Biochemist: This site mixes exposed acids and lysines with polar loops and small hydrophobic patches. How does a binder compete with water for such a surface? The target is a lipocalin-like domain-containing protein from Hyphomicrobiales.

Target sequence: MAPTLPAPASLRRTSTPSRIPVRPNGPREPFASRWRMTSLQITDSQGKKADVPYSGQVIFSQSGTLSVQAMDQDPAAKPTTYTANGYEAYYGPVAIDEEKSTFTITVESSLVRNLIGQELQRVFEVAGDHLVITPVDPEEGWRVTYERL

Starting minibinder, 73 residues: EVVLEFEVKGHRFAAYRDDRGGVTRYEIMLDRNLDRAVLDQAEAQVARQPVDPALRRAFLRKIAQAKRQLEER

Here is the predicted structure of the unmutated complex.
């Protein structure tokens, strides 16, 4: 359960050809944009999957920061590593590695204070107006999708 | 819910269990500012814990990821 980090995804193979130059301090247009969460899927060690009712928005600024807001829509949601009262909010500078299709946010401010100062790395894939974010280790068992706003 | 928690040299390590839609996964929290020695000690400590094998595997993989990130700095 870690829809906490957004980011641009791969690549290239899915739709229109894409050329995304690397820029210091963050993603470039067309990655410098706003994304609405459309799904969070979790997977257990046996491959069983479930959709989790989450909502959220992620913003990659042109100035090289990433802002995350997300909410577990279960009103009885228990705290997690990223949420308090079912809500997750943080931001900080982001670095994108287009060759590896990863990004890393250094958390500057967060609702869950333990995240401050942590470096969170995620895999991204962008195809048109769709963004998929997954963990670097796929066995963490989460996959979040977004659509461009 | 926290289902495993320990400290190494003042750094907190924790595992949260999440059950949704008949699917159970573990989410691992590592403290910040970890160095290799702390990570090695945490790895050894997790390997000894009498916990669900899926939890242990998730924890050890998260520690391995943190070691790789440290080496990339």

Structural biologist: Every structure and binding effect here is computed, not measured. The binder's strands lie against target I42, T80 and T81, while its second helix faces target D137, E139 and E140. Each mutant alters the best binder so far, the template.

Biochemist: Binder K62, in helix 2, forms a salt bridge with target E140. Is complex formation favoured or disfavoured by K62A?

Structural biologist: Strongly disfavoured, in the prediction. Alanine makes no lasting contact, the binder shifts, and its R57 loses target E139. The bridge probably helps hold the helix in place.

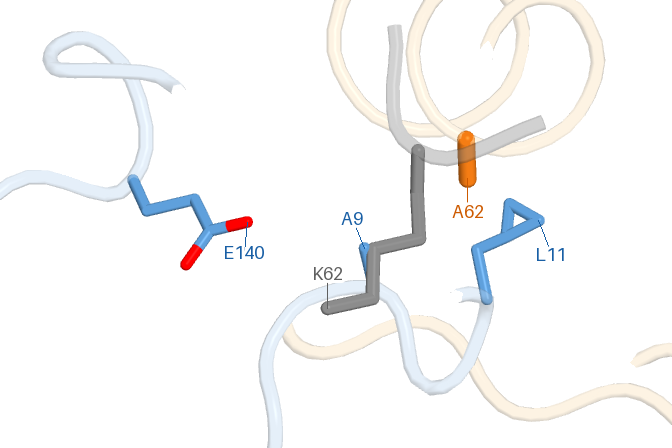
K62A near target E140, with the old side chain gray, the new one orange and target residues blue. Only one of the repeated predictions is pictured each time, with dashes for its possible hydrogen bonds; the text counts only contacts that most of the models share.

Biochemist: Neighbouring R61 pairs with target D137 and E139. R61M: keep or toss?

Structural biologist: Toss; predicted binding is far worse. No reliable binding arrangement emerges, plausibly because methionine cannot balance those acids.

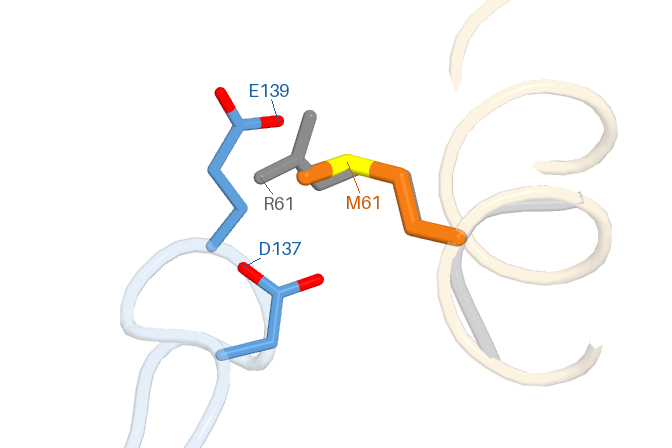
R61M overlaid on the template's pose, with target D137 and E139.

Biochemist: On that helix, Q65 grazes target V136, D137 and E140. How's binding affected by Q65N?

Structural biologist: It isn't, really, in the model. Asparagine hydrogen-bonds to target D137, but binder R61 loses its bridge to E139, so the changes may cancel. The template stays.

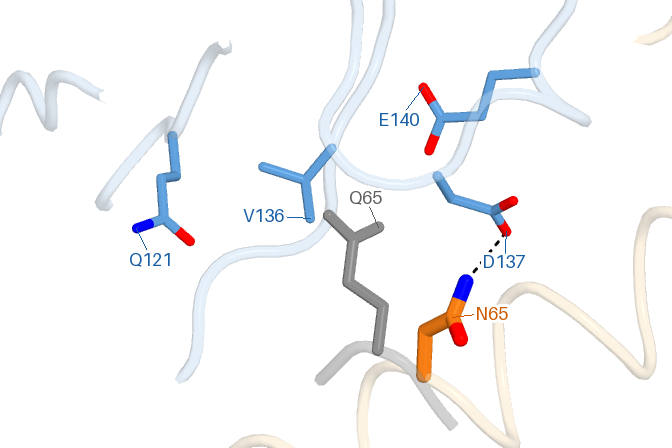
Q65N with target V136, D137 and E140.

Biochemist: Next door, A66 has no consistent partner. Does A66F make the association less stable?

Structural biologist: No, it is predicted to become more stable, making this the template. The ring rests against target Q118, and binder Q69 gains a hydrogen bond to target E119's backbone. Either could help.

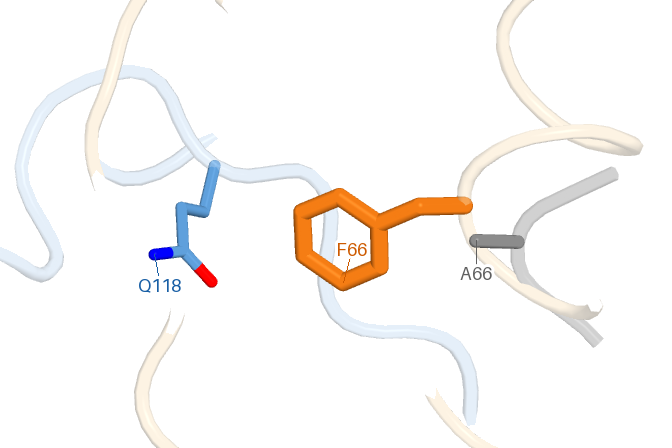
A66F with target Q118.

Biochemist: In strand 2, D18 contacts target M1. In strand 3, R25 touches target I42 and bonds to E140's backbone. Q69 has that new bond. Do D18I, R25I and Q69R together favour complex formation?

Structural biologist: They do, by prediction, and all three carry forward. Binder I18 meets target T80, I25 retains target I42, and R69 keeps the backbone bond, though F66 loses its packing. Isoleucines may be cheaper to bury than charges, but no single substitution can take the credit.

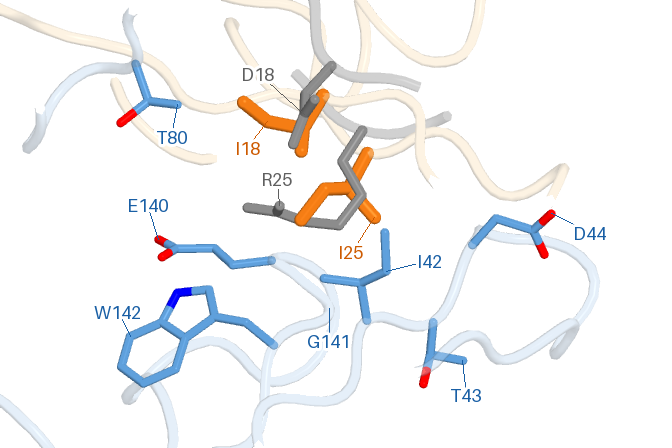
R25I and D18I with target I42, T80 and E140.

Biochemist: The binder's terminal R73 makes no lasting contact. Keep or toss R73M?

Structural biologist: Either; computed binding is about the same. Methionine finds no partner either, and the template stands.

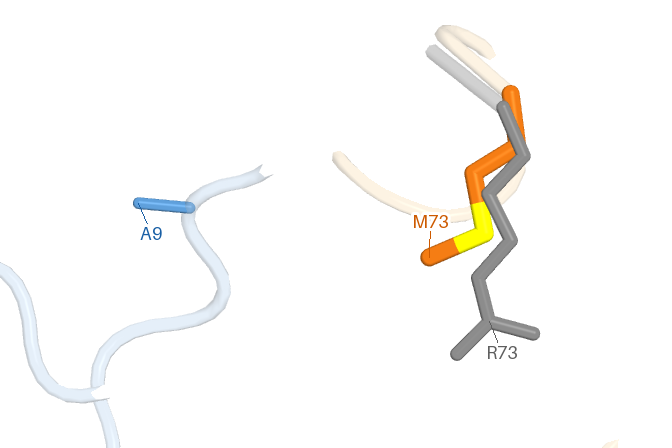
R73M with target A9.

Biochemist: Loop residue G22 brushes target K48, R61 bridges its two acids, and E72 in helix 2 is unengaged. How's binding affected by G22Y, R61N and E72N?

Structural biologist: Very negatively, in the prediction, with no convincing placement of the binder. Losing R61 is a likely cause, though the others may contribute.

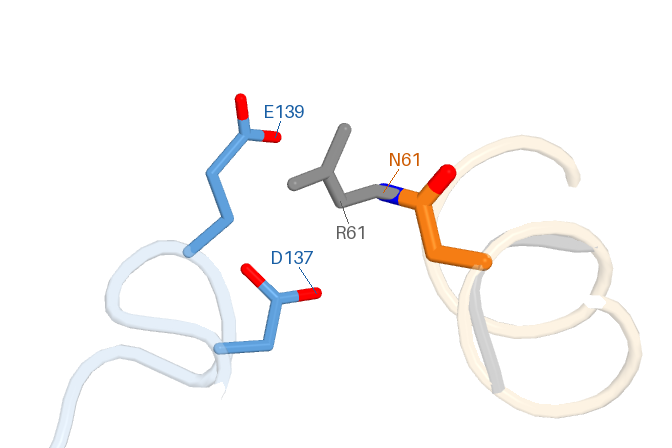
R61N overlaid on the template's pose, with target D137 and E139.

Biochemist: R20, in strand 2, lies against target I42 and V52 and pairs with D72. Does R20S destabilise the association?

Structural biologist: Yes, modelled stability falls. Serine still touches target V52 and bonds to D51's backbone, but the binder shifts. That bond apparently cannot replace arginine's reach and charge.

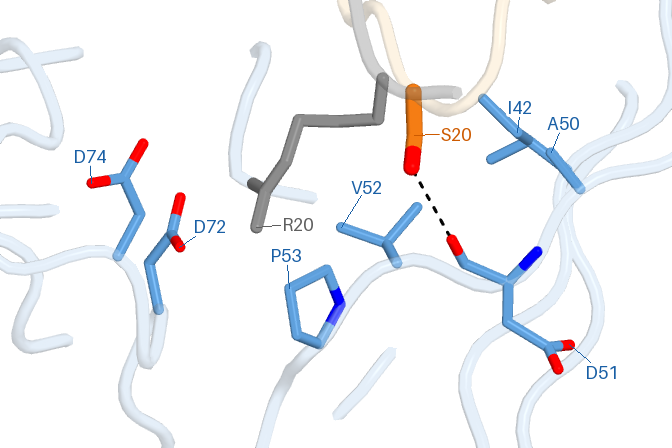
R20S with target I42, D51, V52 and D72.

Biochemist: Binder E72 has no regular partner. Is complex formation favoured or disfavoured by E72K?

Structural biologist: Neither, as computed, so the template stays. Lysine is also unengaged, which probably explains why reversing the charge matters little.

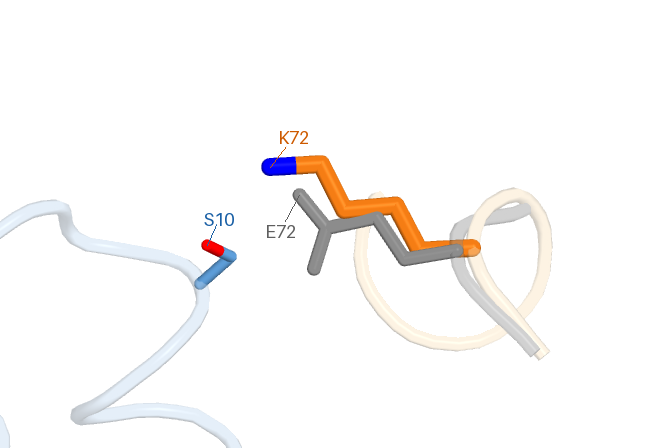
E72K with target S10.

Biochemist: R36, in helix 1, lacks a steady contact, F66 now only skims target Q118, and R69 bonds to target E119. R36E, F66A and R69Q: keep or toss?

Structural biologist: Either; expected binding hardly changes, and the template remains. Binder E36 and A66 are unengaged, while Q69 just brushes target L5. The ring and backbone bond seem dispensable here, unless the substitutions offset each other.

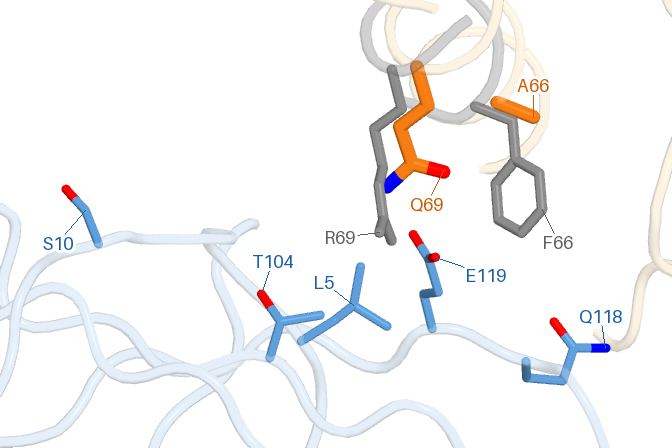
R69Q and F66A with target L5, Q118 and E119.

Biochemist: Back to R20, with its packing and its bridge to target D72. How's binding affected by R20E?

Structural biologist: Negatively, the model says. Glutamate lies against target A50 and V52 but, like serine, cannot form that bridge, suggesting that positive charge matters.

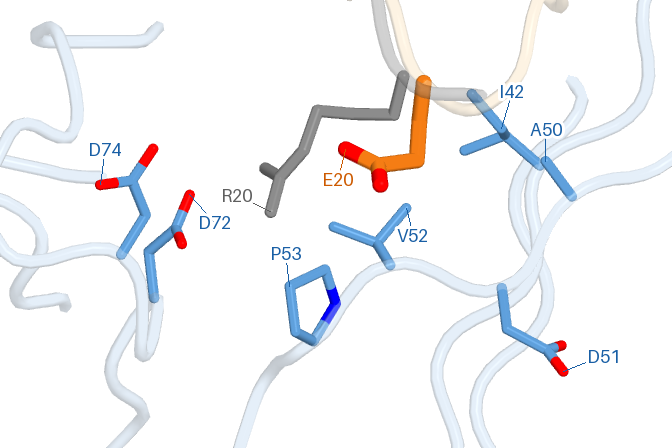
R20E with target A50, V52 and D72.

Biochemist: Binder K62 still pairs with target E140. Does K62Q make the association less stable?

Structural biologist: Yes, much less, by prediction. Glutamine does hydrogen-bond to E140, so alongside the alanine result, this points to a need for the charge.

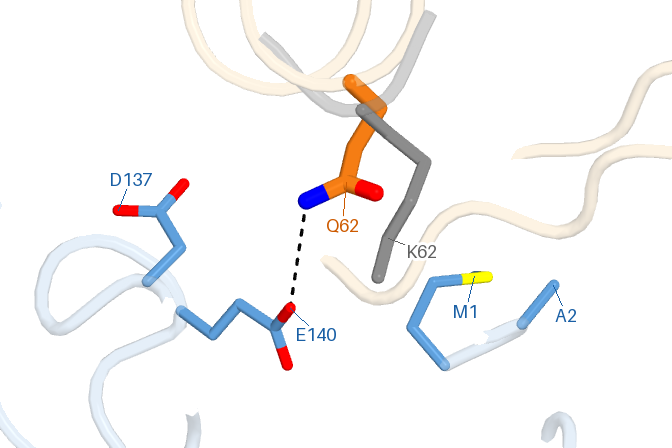
K62Q with target D137 and E140.

Biochemist: T24, in strand 3, scarcely reaches target D44. Is complex formation favoured or disfavoured by T24S?

Structural biologist: Disfavoured, as modelled. Serine makes the same glancing touch, so the contacts don't explain it. Threonine's branched side chain may support the strand better.

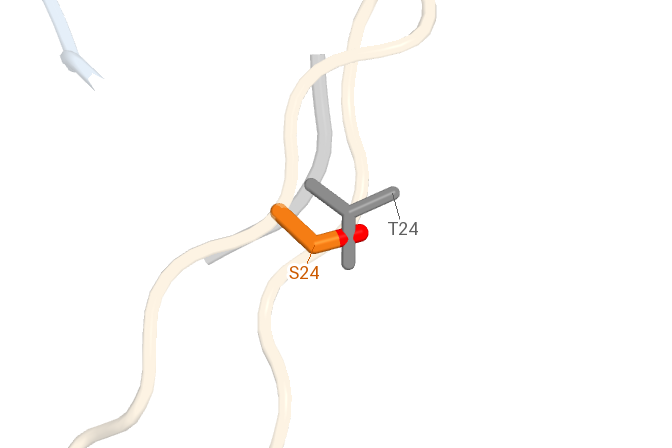
T24S, with no target residue close enough to draw.

Biochemist: Binder R20 and R61 hold their salt bridges, and loop residue L30 bonds through its backbone to target Q118. Keep or toss R20Q, L30A and R61M?

Structural biologist: Toss; predicted binding worsens greatly, and the binder cannot be placed with confidence. Removing both arginines is the likely trouble, although the effects are inseparable.

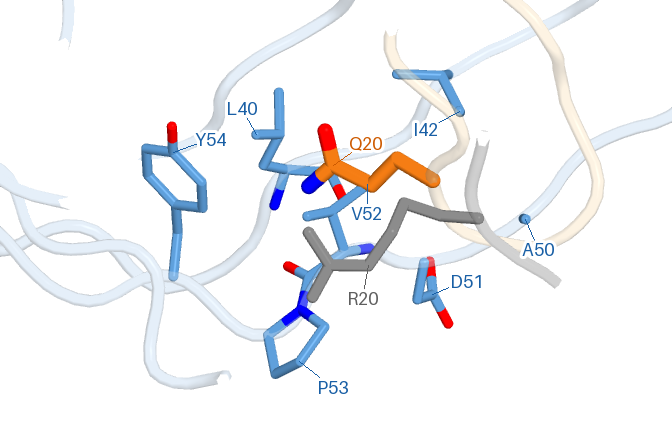
R20Q overlaid on the template's pose, with target I42, A50 and V52.

Biochemist: On this template too, R61 bridges target D137 and E139. How's binding affected by R61M alone?

Structural biologist: Negatively, though the computed loss is smaller than on the starting design. Methionine rests against both acids, but packing seems a poor substitute for charge pairing.

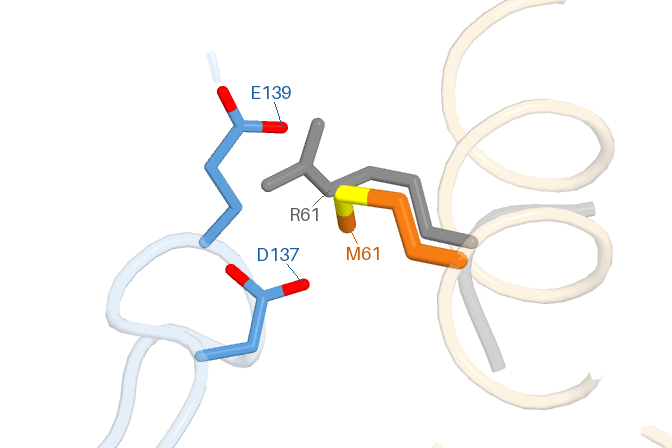
R61M with target D137 and E139.

Biochemist: E27, in strand 3, touches target T81 and Y82, bonding to T81's side chain and backbone. Does E27S make the association less stable?

Structural biologist: No, predicted stability rises, and this becomes the template. Serine keeps a hydrogen bond to T81, and binder D31 gains one to target N114. A small hydroxyl may suit this loop because it sheds water more easily than a carboxylate.

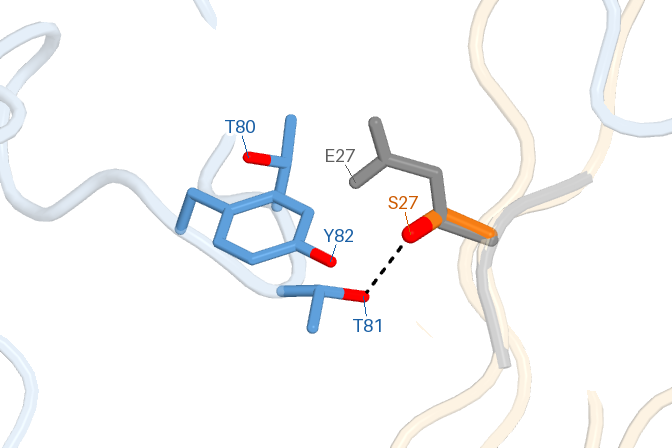
E27S with target T80, T81 and Y82.

Biochemist: In the binder's loop, L30, D31 and R32 hydrogen-bond to target Q118, N114 and G117, respectively. Is complex formation favoured or disfavoured by L30F, D31F and R32L?

Structural biologist: Disfavoured, in the prediction. The backbone bond to Q118 survives, but F31 and L32 merely lean on their partners. Losing those hydrogen bonds may outweigh the hydrophobic contact.

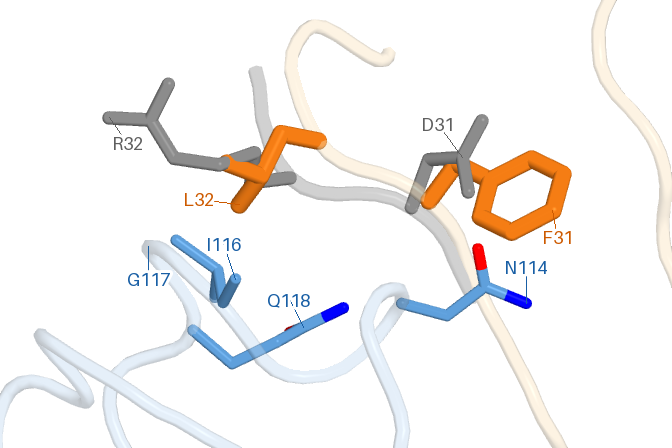
R32L and D31F with target N114, G117 and Q118.

Biochemist: M29, in strand 3, sits against target T81 and N114. M29H: keep or toss?

Structural biologist: Either; modelled binding is similar, so methionine stays. Histidine retains only N114, and binder D31 loses its hydrogen bond, suggesting some tolerance here.

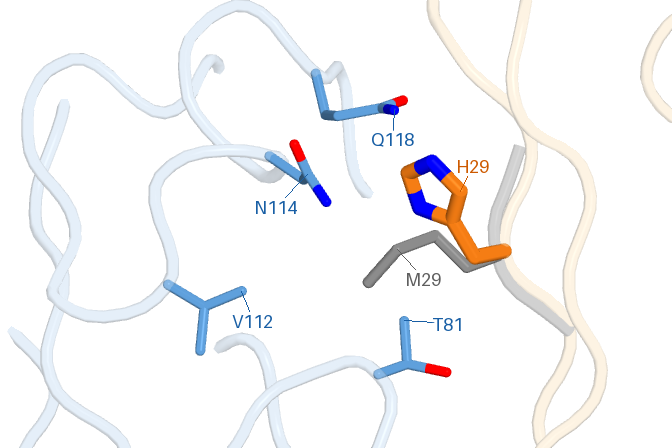
M29H with target T81 and N114.

Biochemist: Which design comes out best overall?

Structural biologist: The one carrying D18I, R25I, E27S, A66F and Q69R. It is predicted to bind far better than the start, with a confidently modelled interface.

Final sequence: EVVLEFEVKGHRFAAYRIDRGGVTIYSIMLDRNLDRAVLDQAEAQVARQPVDPALRRAFLRKIAQFKRRLEER

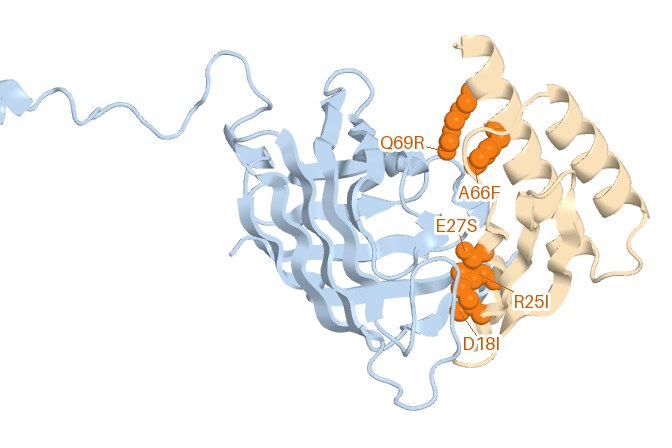
The final complex, with the target pale blue, the binder pale orange and side chains that differ from the start as orange spheres.

Biochemist: So what does this target want from a binder?

Structural biologist: The predictions favour positive side chains facing its acids: binder K62 at target E140, R61 at D137 and E139, and R20 at D72. Binder R57 also pairs with target E139, and V23 covers the patch around target I42 and A50, though neither is varied.

Along the binder's strands, they favour a small hydroxyl at 27, threonine at 24, and isoleucines at 18 and 25, with the caveat that those arrive together with R69. Positions 29, 65, 72 and 73 tolerate the single substitutions tried, and F66's early benefit may not persist.

The changes to avoid, on these predictions, are removing the positive charge at binder 20, 61 or 62 and making the whole 30–32 loop hydrophobic.